# Fitting a minibinder to an RNA 2',3'-cyclic phosphodiesterase

How does a small protein grip a surface where arginine and lysine lie among exposed hydrophobic side chains? Charged groups need water or a partner, while nonpolar ones prefer to be covered. This site on the RNA 2',3'-cyclic phosphodiesterase from Ilumatobacter poses both problems to an 86-residue minibinder.

Target sequence: MARLFLAVWPPDHVVEMLGGLPRKDQRGVRFVPPESWHATLRFLGDANPDEVADALRSASLPAATATVGPAIDMLGTHSLIAPIAGLDELAAAIVNATDGLGTLAPRPTYNGHITVARVKRGAIVRKVVGMLCASSFKVIEVALVESRLHPTGSTYSTLASWPVARAAE

Starting binder: DDEAFAREVIARVRAAAARRFTIRSGSMVDLRNEFGDPVLTYIFEYQSRRGGPPARLRVEISDADSIADSVDDIVDAIEDDDRARR

This is the structural model for those sequences.
Amino acid sequence: MARLFLAVWPPDHVVEMLGGLPRKDQRGVRFVPPESWHATLRFLGDANPDEVADALRSASLPAATATVGPAIDMLGTHSLIAPIAGLDELAAAIVNATDGLGTLAPRPTYNGHITVARVKRGAIVRKVVGMLCASSFKVIEVALVESRLHPTGSTYSTLASWPVARAAE
Amino acid sequence: DDEAFAREVIARVRAAAARRFTIRSGSMVDLRNEFGDPVLTYIFEYQSRRGGPPARLRVEISDADSIADSVDDIVDAIEDDDRARR
């Protein structure tokens, strides 16, 4: 058993764009390292990686174009995010393919995003919220990612990936 | 191990807060938030040593945070919650 999630890793041009945001320590804002930026499709909790891989081997993952932005926003009260449109069908396909796997049920609604920072209660975020982060990309693959929790923080490792269908040109 | 990490965080919060607060209970109750982000959600019941009723606080901590940063953030959250209740 391992702590697993299914995700899309952003391509280099999206990482470069998000890396242009002012990420120096701001009071009450802790930025996620760029190597950890991802768009989760489904968080499984504890799951057997081989069972997940078996389920995804035969899955039909629909084509998706991810639209990032247009601006940094808050999700809930504690997440600074880059919103992403265009992942809903892919996320639903992942949830369907992984039905019954993992210790956590899928969320009833999907809000595509990349979390770029966590925000303490009372932090001043108005310099970051509203900053432009508009980009788009075609999703190439979905990754099975293992999260390992260390005293210094989590590390993420891609265990496997599967191609997403290509859109007709 | 997630449980061992959480136990250490809770123990250190209890120690770090002891001068100002009694931590009546603490637990880690979730490995994601309502949006599916990988966070560790803690629930603490604390009581100020200056008096007043016990209070309950729910805190979300990024799984990217170290034990030390998690402890600091939780103690700050307890202090802020206590101040807001007065």

All structures and binding effects here are computed predictions, not laboratory measurements. Each candidate mutates the binder and is compared with the reference, the best design so far, beginning with the starting binder.

## 1. D72E

Q: Briefly, what does D72E do to binding?

A: It has essentially no predicted effect. Neither aspartate nor the longer glutamate holds a lasting target contact from this spot on the binder's second helix.

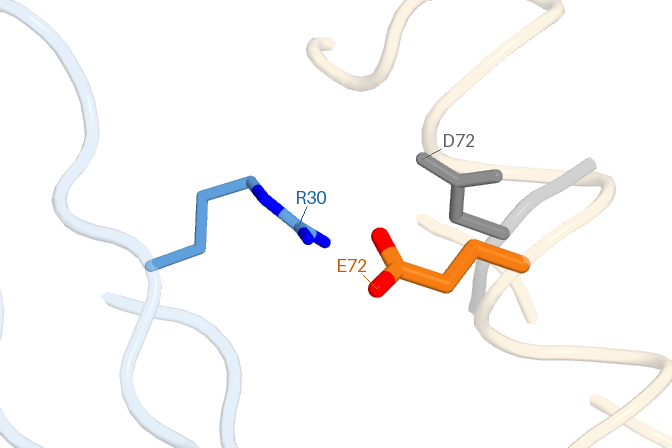
D72E near target Arg30, with the old side chain gray, the new one orange and target residues blue. These views use one predicted model apiece and draw its polar contacts as dashes; the description keeps to bonds found in a majority of the models.

## 2. D37N + D65E + S66L

Q: Does D37N + D65E + S66L weaken the interaction?

A: Yes, the predicted interaction is far weaker. In the reference, strand residue Asp37 hydrogen-bonds to target His113 and Thr115, while loop residues Asp65 and Ser66 meet target Arg30 and Thr152, respectively. The candidate cannot be placed reliably, so its contacts are unknown and no single mutation takes the blame.

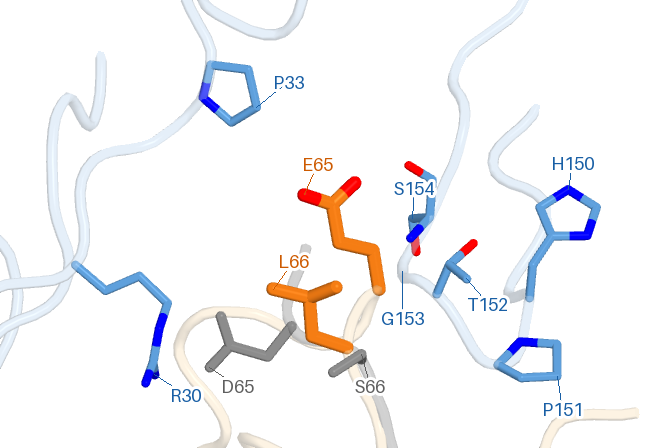
D65E and S66L laid onto the reference pose, near target Arg30, Pro151 and Thr152.

## 3. S66Y

Q: Is S66Y likely to harm binding?

A: No, it is predicted to be neutral. Tyrosine rests against target Thr152 as serine does, suggesting that this loop has room for a ring. Binder Asp63 loses its salt bridge to target Arg3 without evident cost.

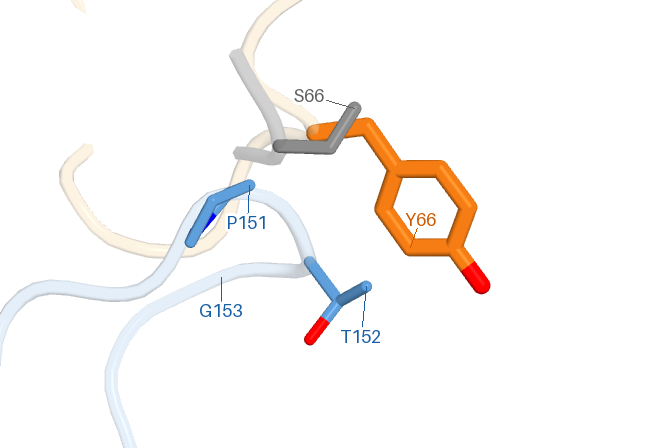
S66Y beside target Pro151, Thr152 and Gly153.

## 4. R32Q

Q: In short, how does R32Q affect binding?

A: It improves predicted binding and is carried forward. On the first strand, glutamine keeps arginine's contacts with target Phe43, Leu104 and Arg107, and its hydrogen bond to the target's Ala105 backbone. The gain plausibly comes from removing a positive charge beside Arg107.

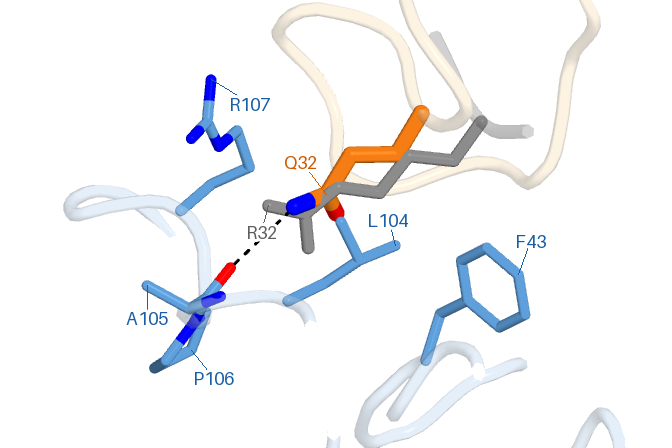
R32Q among target Phe43, Leu104, Ala105 and Arg107.

## 5. A77V

Q: Does A77V loosen the binder's hold?

A: No, the modelled interaction is essentially unaffected. Like alanine, valine on the second helix only grazes target Arg121.

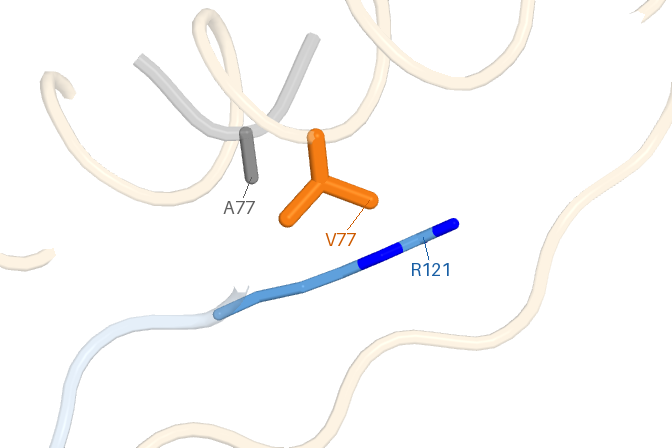
A77V near target Arg121.

## 6. L31I

Q: Is L31I likely to be harmful?

A: No, its expected effect is neutral. Leucine on the first strand skims target Arg3, Phe43 and Leu104. Isoleucine sits more snugly against the latter two, but that brings no advantage.

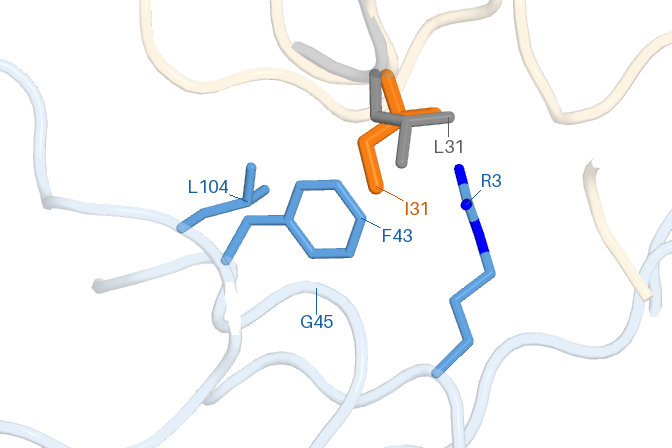
L31I with target Arg3, Phe43 and Leu104.

## 7. E60T

Q: What does E60T mean for binding?

A: Predicted binding stays about the same. Glutamate on the third strand touches target His78 and forms a salt bridge with target Arg118. Threonine gives up both contacts, so they appear dispensable.

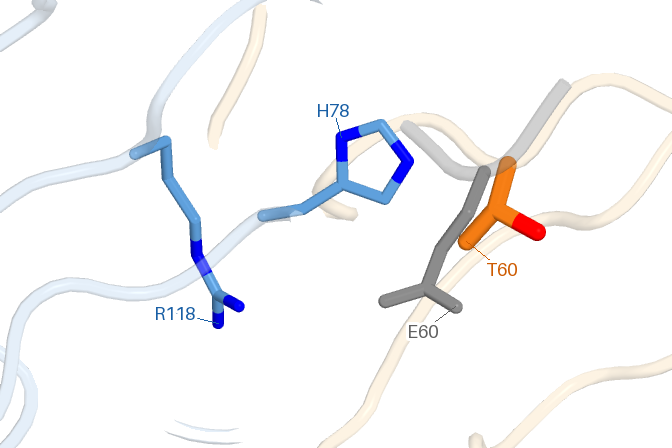
E60T near target His78 and Arg118.

## 8. D2I + D72E + D81K

Q: Does D2I + D72E + D81K weaken the interaction?

A: No, the modelled interaction tightens, and all three mutations enter the reference. On the first helix, Asp2 pairs with target Arg3 but lies near the like-charged target Asp46, whereas Ile2 leans on target Leu149. On the second helix, Glu72 gains a salt bridge to target Lys120, and Lys81 forfeits aspartate's bridge to target Arg121.

Exchanging repulsion for hydrophobic contact may help, but no candidate isolates D2I, and D72E alone is neutral in the starting binder.

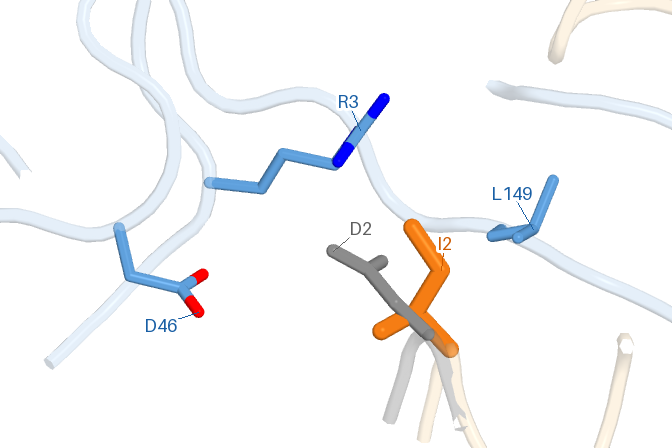
D2I beside target Arg3, Asp46 and Leu149.

## 9. G36M

Q: Is G36M likely to hurt binding?

A: Yes, it is predicted to be harmful. Glycine on the second strand lightly brushes target Phe43 and Arg107, while methionine presses against target Arg42, Arg107 and Tyr110. Added contact does not explain the loss, though the backbone may need glycine's flexibility.

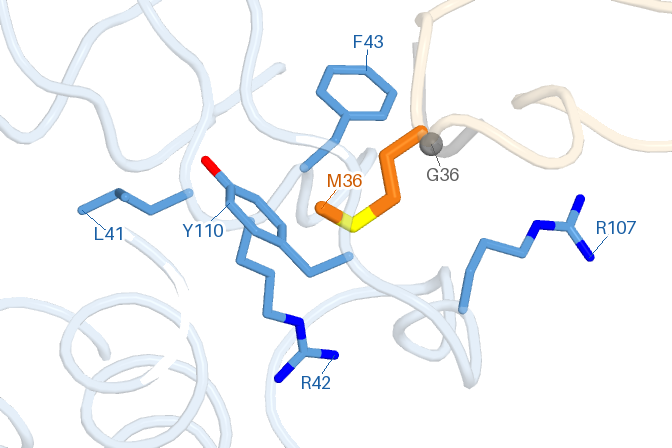
G36M among target Arg42, Phe43, Arg107 and Tyr110.

## 10. D73M

Q: Briefly, how does binding respond to D73M?

A: Predicted binding is greatly impaired. Both side chains reach target Lys120 from the second helix, but only aspartate forms a salt bridge with target Arg30. Losing that charge pair is the likely cause.

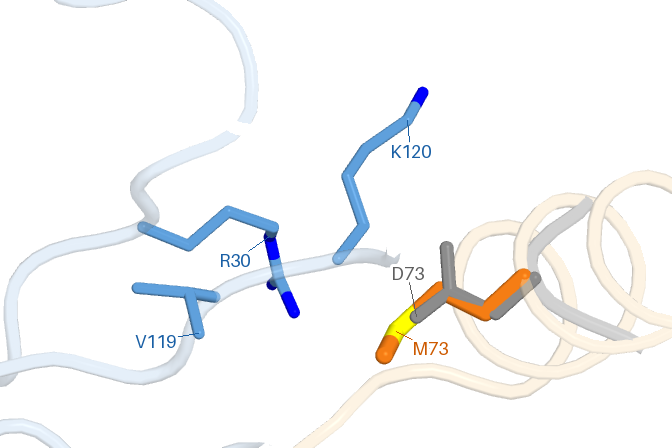
D73M near target Arg30 and Lys120.

## 11. A77K

Q: Does A77K weaken the interaction?

A: Yes, the computed interaction weakens. Lysine grazes target Arg121, as alanine does, and also brushes target His78. Since valine is tolerated here, the trouble is probably positive charge near the arginine.

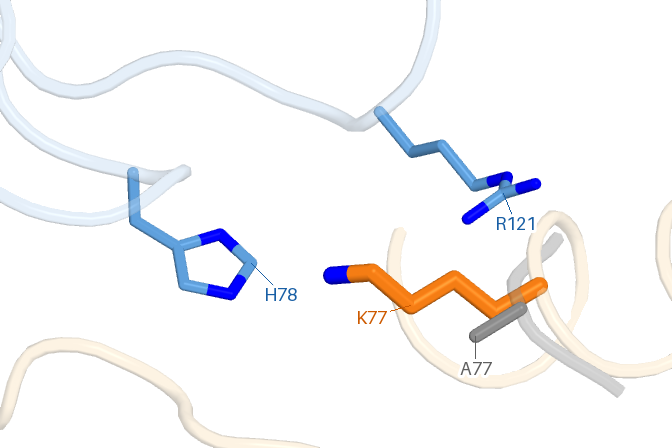
A77K beside target His78 and Arg121.

## 12. L31T

Q: Should we expect L31T to harm binding?

A: No, it is predicted to be beneficial and joins the reference. Leucine now rests on target Leu104, whereas threonine only skims that residue and target Phe43. Elsewhere, binder Asp30 and Asp80 gain salt bridges to target Arg3 and Arg121, respectively. With isoleucine neutral here, the benefit may be indirect, perhaps because a smaller, polar neighbor lets Asp30 reach its partner.

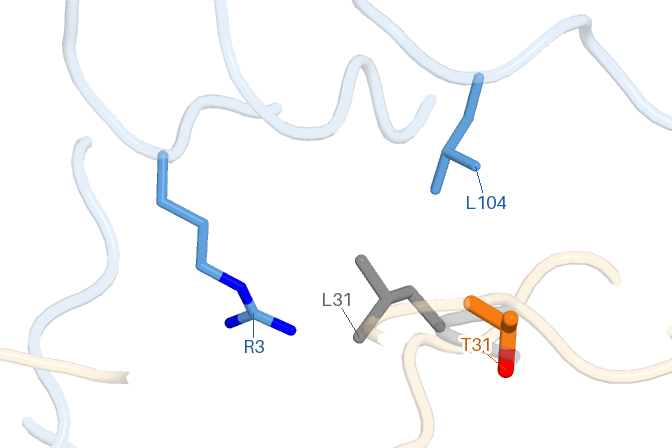
L31T near target Arg3 and Leu104.

## 13. Q32M

Q: In brief, what does Q32M do to binding?

A: It makes no real difference in the prediction. Methionine keeps the contacts with target Leu104 and Arg107, adds target Phe43 and loses the hydrogen bond to target Ala105. That two uncharged residues fare alike supports the idea that arginine's charge is its drawback.

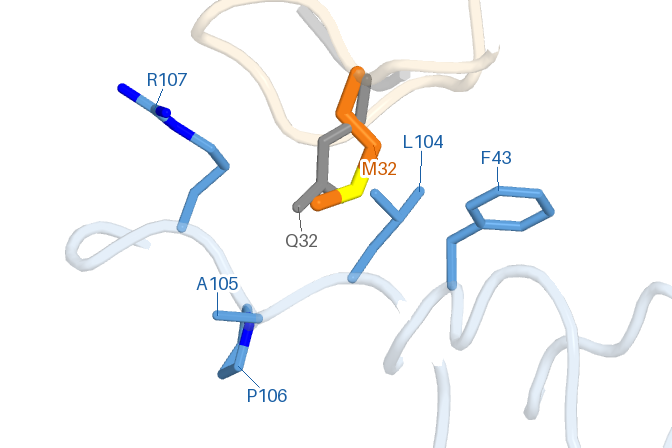
Q32M among target Phe43, Leu104, Ala105 and Arg107.

## 14. E72L

Q: Does E72L loosen the interaction?

A: No, predicted binding is essentially unaffected. Glutamate now bridges to target Arg30 and Lys120, and leucine keeps neither contact. Nearby binder acids engage the same partners, which may make this one redundant.

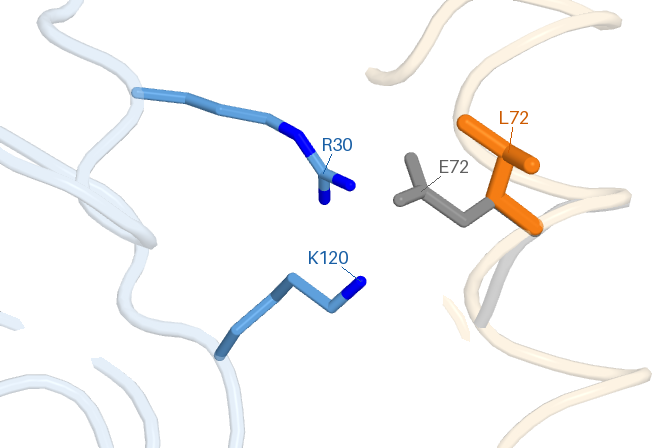
E72L near target Arg30 and Lys120.

## 15. D30Y

Q: Is D30Y likely to be harmful?

A: Yes, binding is expected to suffer. Tyrosine on the first strand hydrogen-bonds to target Arg3 and lies against it and target Phe43 and Leu104. These contacts apparently fail to replace aspartate's salt bridge to Arg3. Binder Leu40 also loses touch with target Leu149.

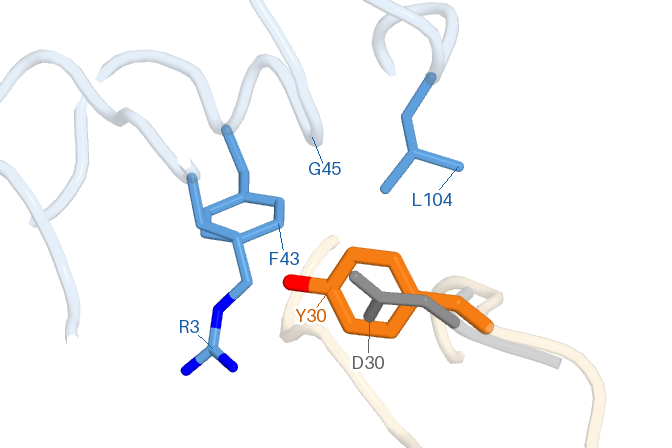
D30Y with target Arg3, Phe43 and Leu104.

## 16. Q32E + D63Q + A64Q

Q: Briefly, how does Q32E + D63Q + A64Q affect binding?

A: It severely impairs predicted binding. Binder Glu32 loses glutamine's contacts with target Ala105 and Arg107, though it gains target Phe43. In the binder's loop, Gln63 trades a salt bridge to target Arg3 for a hydrogen bond, while Gln64 adds contact with target Arg118 and a hydrogen bond to target Tyr156. The lost charge pair may matter, but the three effects cannot be separated.

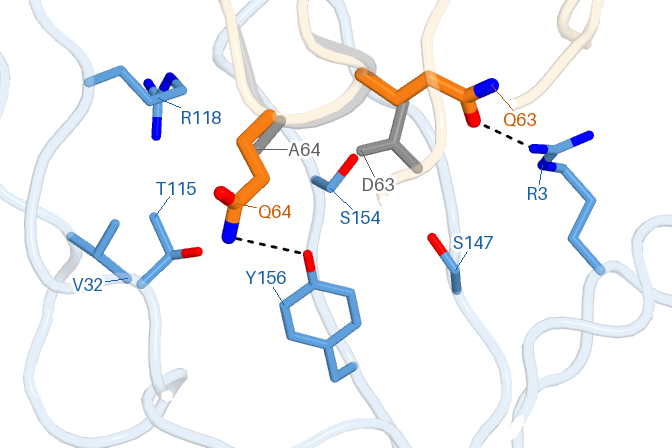
D63Q and A64Q among target Arg3, Arg118, Ser154 and Tyr156.

## What this target wants

The best design overall is candidate 12, which carries D2I + L31T + R32Q + D72E + D81K. It is predicted to bind far better than the starting binder, with a confidently modelled interface.

Final binder: DIEAFAREVIARVRAAAARRFTIRSGSMVDTQNEFGDPVLTYIFEYQSRRGGPPARLRVEISDADSIADSVEDIVDAIEDKDRARR

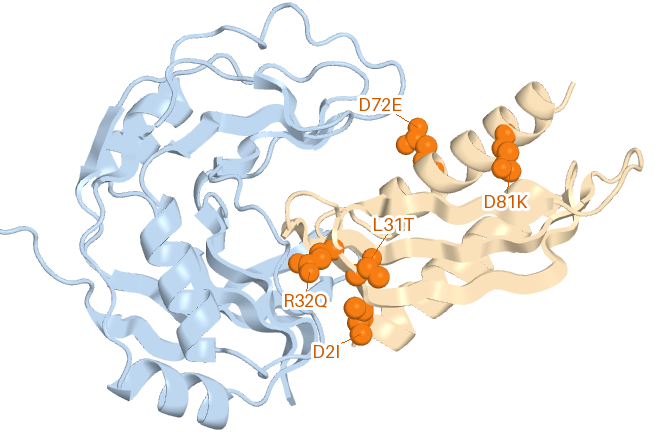
The final complex, with the target pale blue, the binder pale orange and side chains that differ from the start as orange spheres.

The predictions favor acids facing the target's arginines, most clearly binder Asp73 against target Arg30, and binder Asp30 against target Arg3. Binder Asp63, Asp65, Asp69, Asp76 and Asp80 extend this network, and Asp37 hydrogen-bonds to target His113, although none of these is tested alone. The acids at binder positions 60 and 72 appear optional.

Nonpolar contacts complete the modelled interface. Binder Ile2, Phe5 and Leu40 gather around target Leu149, while binder Phe35, Pro38 and Ile67 meet target Leu75, Phe43 and Pro151, respectively.

Elsewhere on the binder, the predictions favor threonine at 31, uncharged glutamine or methionine at 32, glycine at 36, and alanine or valine at 77. They discourage positive charge beside target Arg107 or at position 77, and trading the acids at 30 and 73 for bulkier, uncharged side chains.